User: The target is a bacterial cupin.

Target sequence: MSSLMKANFADSQDVRTPDKTRMAVVELNGQMASQLRLQPGWKWSECIKPLAGTESCQKSHVGFIQQGQLHVISDDGSELDVKAGDFYVFGPGHDGWVVGNEEVIAYEFESSTAATYAKG

Starting binder sequence: GLSPEDRRRLRRLGELADRILDEGDEEAAEEFERLMRRSSNAMVLFAYIARRYGMTAKDLADKLARRAGSERFARFFDRLFI

The predicted pose of the binder on its target:
């Protein structure tokens, strides 16, 4: 078994395209990552909320922005603006939207690999 | 408005969801996940299934994870949605 593995998001067989969204997913040895492409006008509460059914996004995010600008507002009222080069962590309970006319390109990673191997 | 292919996938996914919820069927859970990963409309299809059970997508995902009893479904919602 190789200790070195790679995958390119351009070759992903798992691409999801809800409104104004392209989410390409790869998984290597239990590690999942995604590339998000979000078009101008994208807003979670408009594009994803009708599918998720929750009042705000309940997902935890760890990732970084390669391109574009995203504004995020937490249920607690705090706000964050993220742009190219920013590494981010968003806890559950938020909304977010693309700022400006540039597509947002972001990469997200799972926050824990322990669920794959051991229980704590 | 679903395509004929999406309607066939939705029927199959619904059957698998029933087997997971009613019986904890591990093979059904494996096939369910495989079908979801091969559909560009996965979030929409899952939302339709959740509406059939009168649940949000998050609630259905959590219930499927509990019934399947497997680590592959433990993070299903976070792996499916943005």
């Amino acid at each position: 078994m190789s200790s070195l593995m790679k995958a390119n998001f351009a070759d992903s067989q798992d691409v999801r395209t809800p409104d104004k969204t392209r989410m390409a997913v790869v998984e290597l040895n239990g590690q999942m990552a995604s590339q998000l492409r979000l078009q101008p006008g994208w807003k979670w509460s408009e594009c994803i909320k009708p599918l998720a059914g929750t009042e705000s996004c309940q997902k935890s995010h760890v990732g970084f922005i390669q391109q574009g600008q995203l504004h995020v507002i937490s249920d607690d009222g705090s706000e964050l603006d993220v742009k190219a080069g920013d590494f981010y962590v968003f806890g559950p309970g938020h909304d977010g939207w693309v700022v400006g006319n540039e597509e947002v390109i972001a990469y997200e990673f799972e926050s824990s690999t322990a669920a794959t191997y051991a229980k704590g | 408005g679903l395509s004929p292919e999406d309607r066939r996938r939705l029927r199959r996914l619904g059957e698998l969801a029933d087997r997971i919820l009613d019986e904890g069927d591990e093979e059904a859970a494996e096939e369910f996940e495989r079908l979801m990963r091969r559909s560009s409309n996965a979030m929409v299809l899952f939302a339709y299934i959740a509406r059939r059970y009168g649940m949000t997508a998050k609630d259905l995902a959590d219930k499927l994870a509990r019934r399947a009893g497997s680590e592959r479904f433990a993070r299903f919602f976070d792996r499916l949605f943005i």

All structures and effects on binding here are computed predictions, not measurements.

Might the F77M variant be expected to bind the target more poorly?

Model: No; it should bind better, and it becomes the best design so far. F77, in the binder's fifth helix, only grazes target A52, and methionine makes no lasting contact. The gain may be indirect: a flexible side chain could let neighbors settle, and binder R79 now reaches target M23 and V25.

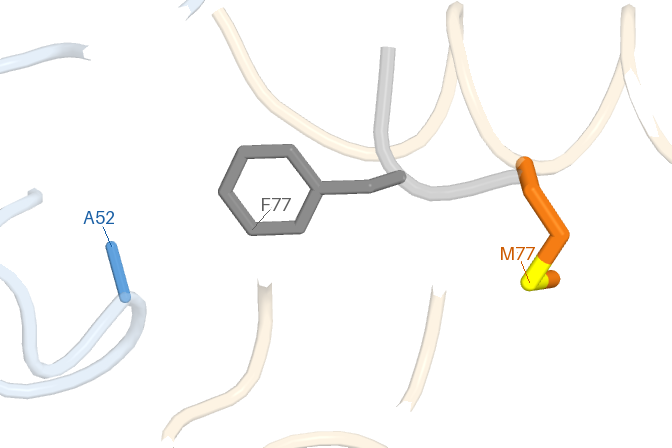
F77M beside target A52, with the old side chain gray, the new one orange and target residues blue. The close-ups each come from a single predicted structure, whose polar contacts are dashed; some don't hold up in repeat predictions, and the text doesn't count them.

User: Could you estimate whether A47Y strengthens, weakens or preserves binding?

Model: Weakens it greatly, by this estimate. Both residues lie against target L51 from the third helix, but binder T56 loses target T54 and binder R79 loses target M23. The ring is probably too bulky here.

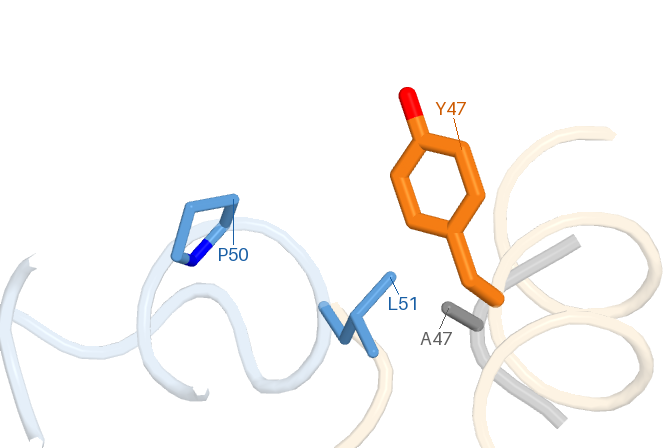
A47Y with target P50 and L51.

User: Does the R37G variant hold on more tightly?

Model: Seemingly not; its predicted grip loosens. R37, in the second helix, forms salt bridges with target D14 and E27. Glycine gives these up, merely brushing target Q13 and D14, and may also destabilize the helix.

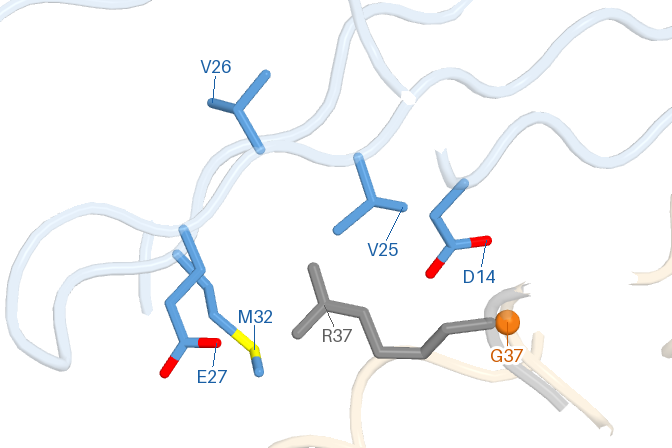
R37G with target D14, V25, V26, E27 and M32.

User: If D78L/R79N were the only difference from the best design so far, would binding remain the same?

Model: No, it is predicted to increase, so both substitutions are kept. In the fifth helix, leucine trades aspartate's contact with target A114 for the ring of Y117, a suitable hydrophobic partner. Asparagine replaces a positive charge near target K59 with a hydrogen bond to it, plausibly relieving repulsion. Neither substitution can be credited alone.

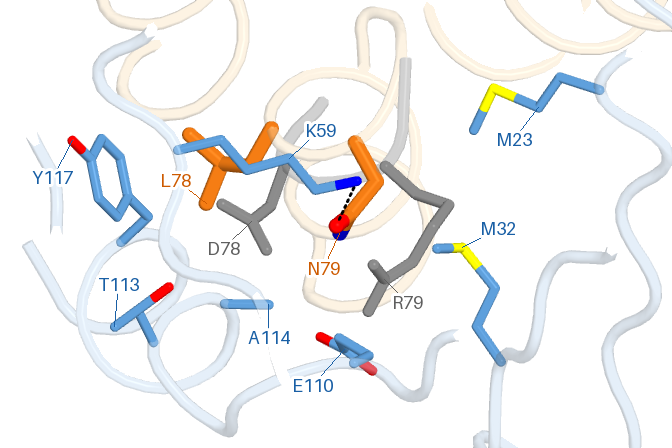
D78L/R79N with target M23, M32, K59, E110, T113, A114 and Y117.

User: Should S40I/N79L be expected to bind more poorly?

Model: Yes, far poorer binding is expected, with no reliable placement on the target. Binder S40, in a loop, had a backbone hydrogen bond with target T17, which branched isoleucine might distort. Leucine cannot reproduce N79's side-chain hydrogen bond to target K59. Either could be responsible.

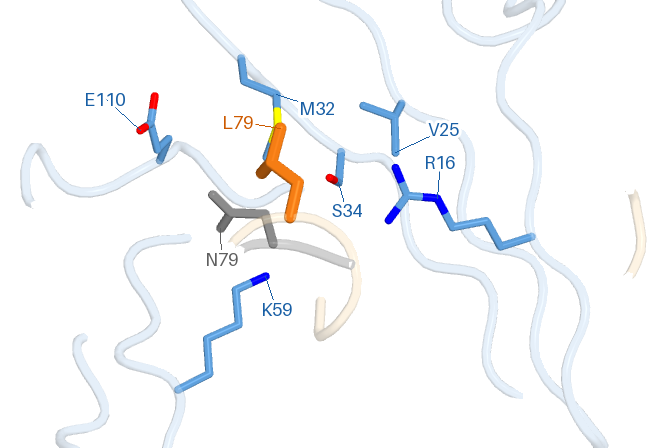
N79L, overlaid on the earlier design's pose, with target R16, V25, M32, S34, K59 and E110.

User: What is your estimate for L80F: stronger, weaker or unchanged binding?

Model: Weaker, by this estimate. In the binder's tail, phenylalanine keeps leucine's side-chain contact and backbone hydrogen bond with target R16. However, binder N79 loses its hydrogen bonds to target R16 and K59, suggesting that the ring displaces its neighbor.

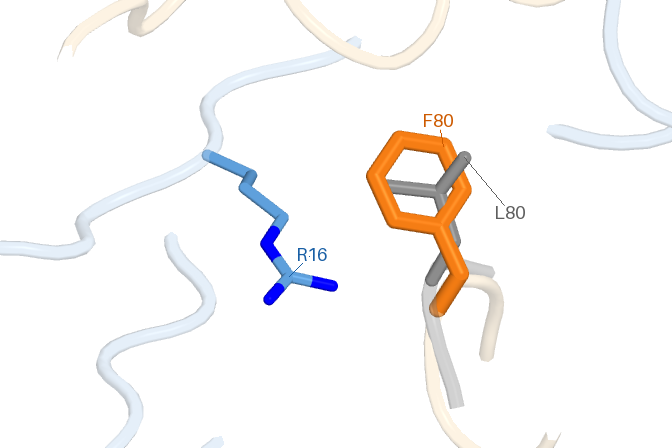
L80F with target R16.

User: Does R37D/R75Q grip the target more tightly?

Model: Seemingly not; its predicted grip is far looser, and its position is uncertain. Binder R37 paired with target D14 and E27, while binder R75 paired with E27 and hydrogen-bonded to the target's G30 backbone. Removing both positive charges and adding a negative one probably suits this acidic patch badly.

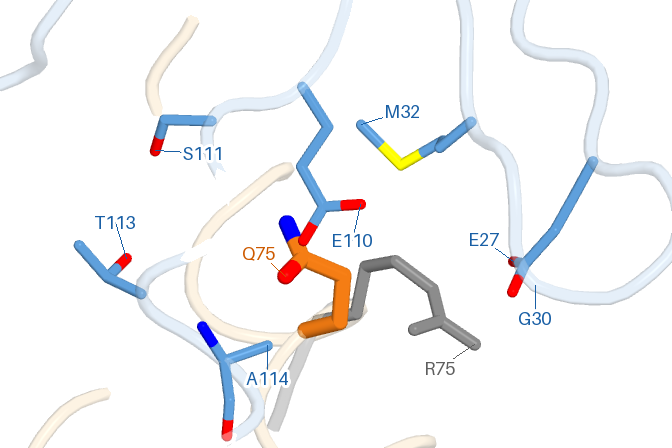
R75Q, overlaid on the earlier design's pose, with target E27, G30, M32, E110, S111, T113 and A114.

User: With M43I/R72N as the only difference, would binding stay the same?

Model: No, it is predicted to fall sharply. In the third helix, isoleucine keeps methionine's contacts with target R16 and P18 and adds L51. In the fifth, asparagine loses R72's salt bridge to target E27, and binder R75 also loses some contact with E27. Lost charge pairing is plausible, though isoleucine's branched shape may contribute.

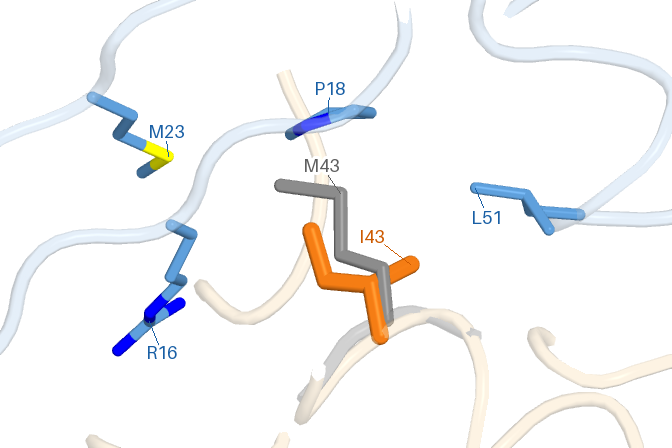
M43I with target R16, P18, M23 and L51.

User: Might K58P be expected to bind more poorly?

Model: No; it should bind better, and it joins the best design so far. Proline gives up lysine's backbone hydrogen bond with target A52 and its contact with target Q58, but rests against A52 and T54. Near the start of the fourth helix, its rigidity may help position what follows: binder D62 and R66 gain hydrogen bonds to target Y117, and binder G69 gains one with the target's K119 backbone.

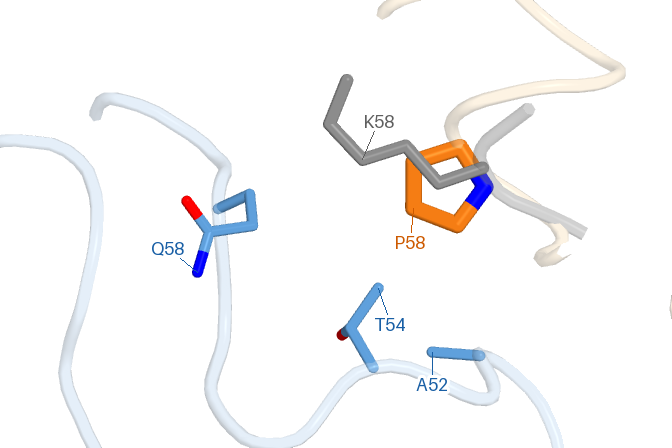
K58P with target A52, T54 and Q58.

User: Would you estimate that D62E strengthens, weakens or preserves binding?

Model: Preserves it, by this estimate, so D62 stays. Both acids touch and hydrogen-bond to target Y117 from the fourth helix. The extra length seems tolerated, although binder R66 loses its own bond to that tyrosine.

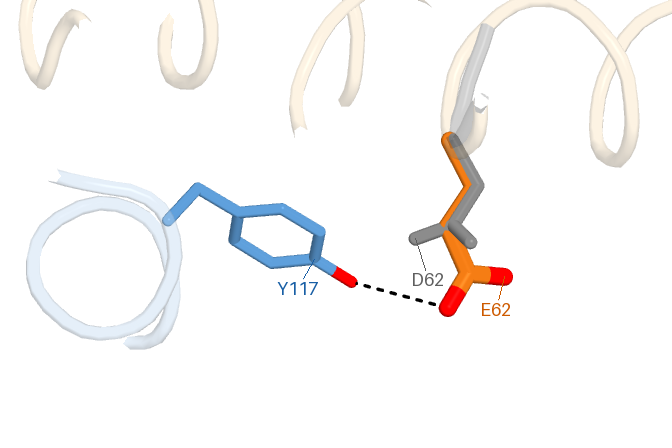
D62E with target Y117.

User: Does R72E/L80Y hold on more tightly?

Model: Seemingly not; its predicted grip loosens greatly. Glutamate loses R72's salt bridge and presumably repels target E27. Tyrosine keeps leucine's contacts with target R16, but binder N79 loses its backbone bond to R16, as with L80F. Both substitutions may hurt.

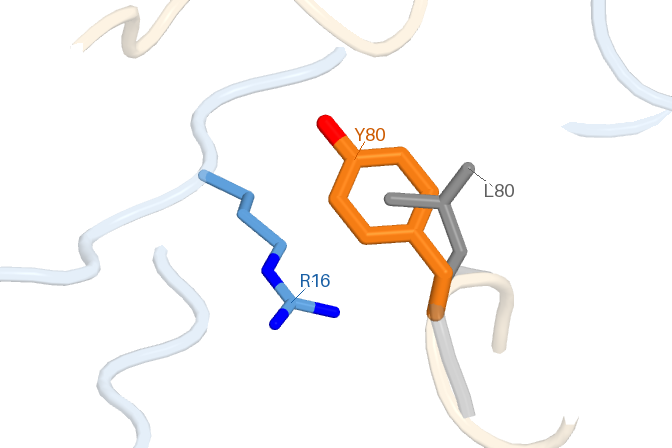
L80Y with target R16.

User: If only L80Q changed, would binding remain the same?

Model: No, it is predicted to decrease. Glutamine retains the backbone hydrogen bond to target R16 but loses the side-chain contact. Leucine probably fits arginine's hydrocarbon stem better than either a polar amide or a bulky ring.

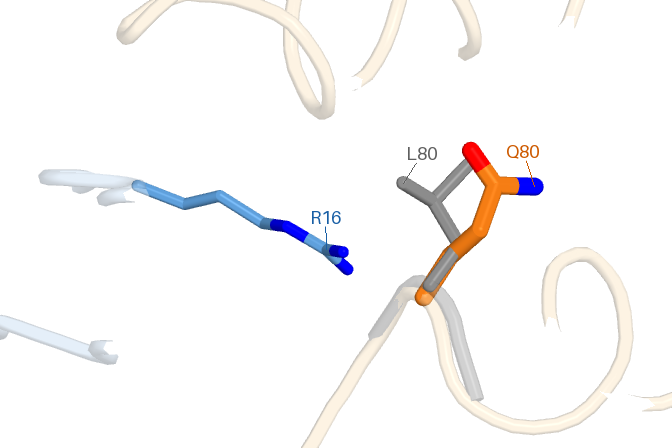
L80Q with target R16.

User: Might D62Y/A74V be expected to bind more poorly?

Model: Yes, poorer binding is expected. Tyrosine loses D62's hydrogen bond and hardly reaches target Y117, while binder A65 loses its contact and R66 its bond there. Valine, in the fifth helix, keeps alanine's contacts with target A114 and Y117 and adds A118. The looser hold on Y117 may explain the result, but either larger side chain could cause it.

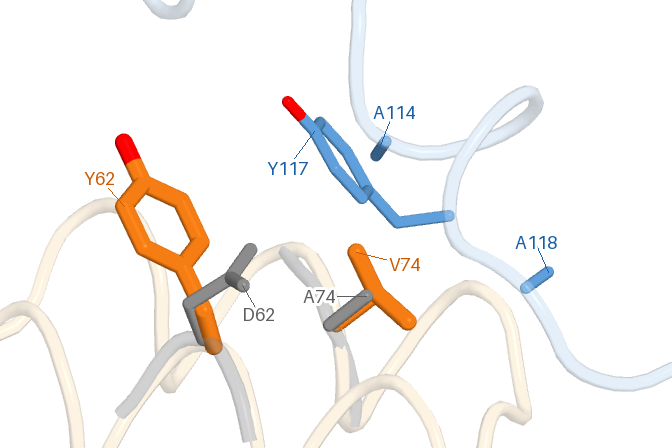
D62Y/A74V with target A114, Y117 and A118.

User: By your estimate, does A47S strengthen, weaken or preserve binding?

Model: It is predicted to preserve it, and A47 stays. Serine touches target L51 just as alanine does. Taken with A47Y, this suggests that small size matters more here than hydrophobicity.

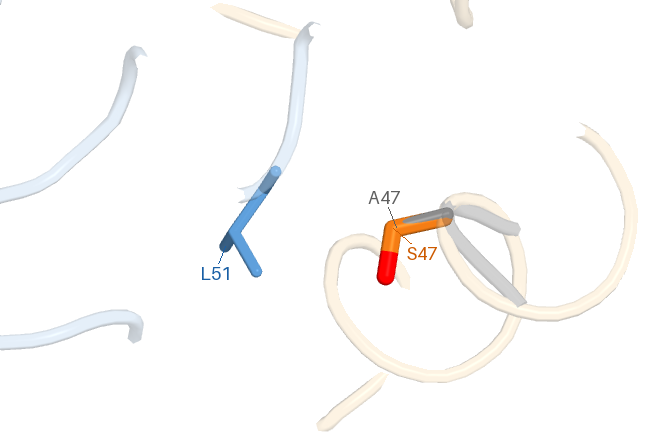
A47S with target L51.

User: Does A65P/I82L hold the target more tightly?

Model: Seemingly not; its predicted grip loosens. Proline loses A65's contact with target Y117 and may kink the fourth helix; binder G69 and E71 also lose contacts with the target's tail. At the binder's last position, leucine keeps isoleucine's contacts with target M23, L36, W42 and I48 and adds T21. Proline is the likelier cause, though it is not tried alone.

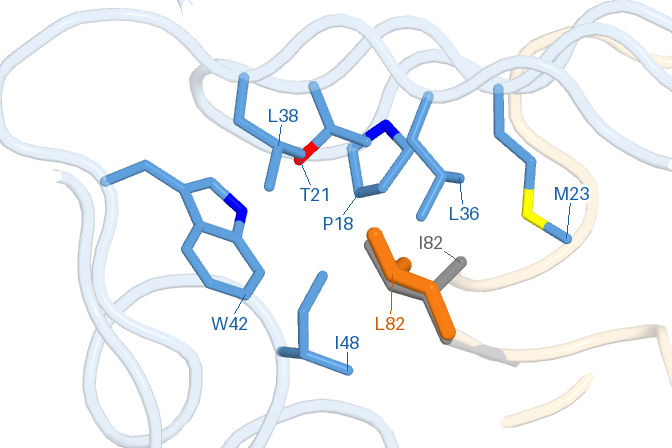
I82L with target P18, T21, M23, L36, L38, W42 and I48.

User: If G69E were the only difference, would binding remain the same?

Model: Yes, it should stay about the same, so G69 is retained. In this loop, glutamate keeps the backbone hydrogen bond with target K119 and adds side-chain contact, while binder E26 gains a salt bridge to K119. The contacts do not explain why this brings no clear gain.

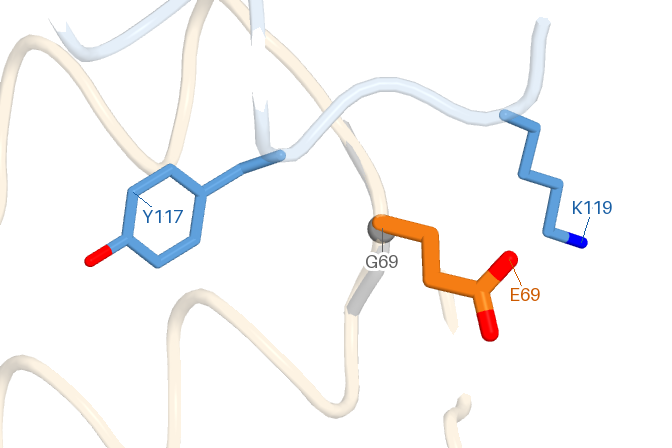
G69E with target Y117 and K119.

User: Which design is best overall, and what does this target want from a binder?

Model: The best carries K58P/F77M/D78L/R79N. It is predicted to bind far better than the starting design, with a confidently modelled interface.

Final sequence: GLSPEDRRRLRRLGELADRILDEGDEEAAEEFERLMRRSSNAMVLFAYIARRYGMTAPDLADKLARRAGSERFARFMLNLFI

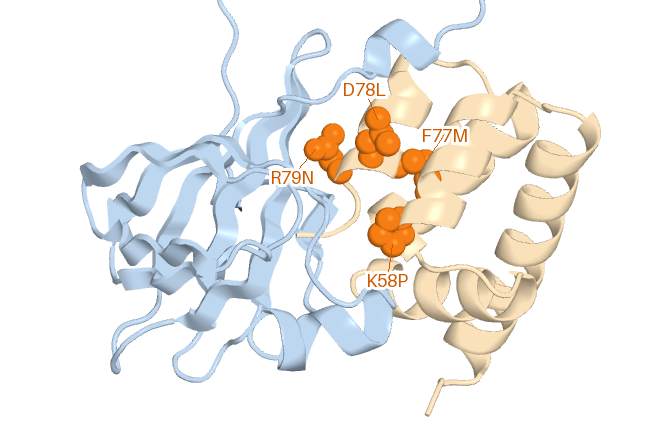
The final complex, with the target pale blue, the binder pale orange and side chains that differ from the start as orange spheres.

The predictions favor arginines at binder positions 37, 72 and 75, facing the target's acidic D14, E27 and E110, though only R37 is changed alone. They also favor a hydrophobic tail: binder L80 against target R16, F81 against target L51 and A52, and I82 among target M23, L36, W42 and I48.

Around target Y117, the favored arrangement is an acid at binder position 62, with A65, A74 and L78 alongside and proline at 58 beginning that stretch. Binder position 79 appears to suit a neutral hydrogen-bonding side chain near target K59, position 47 a small one against target L51, and position 77 methionine over phenylalanine.

The predictions argue against removing or reversing the positive charges near target E27, bulk at binder position 47, and rings or glutamine at 80. Less certainly, they disfavor proline midway along the fourth helix, and hydrophobic replacements at 40 and 79 together.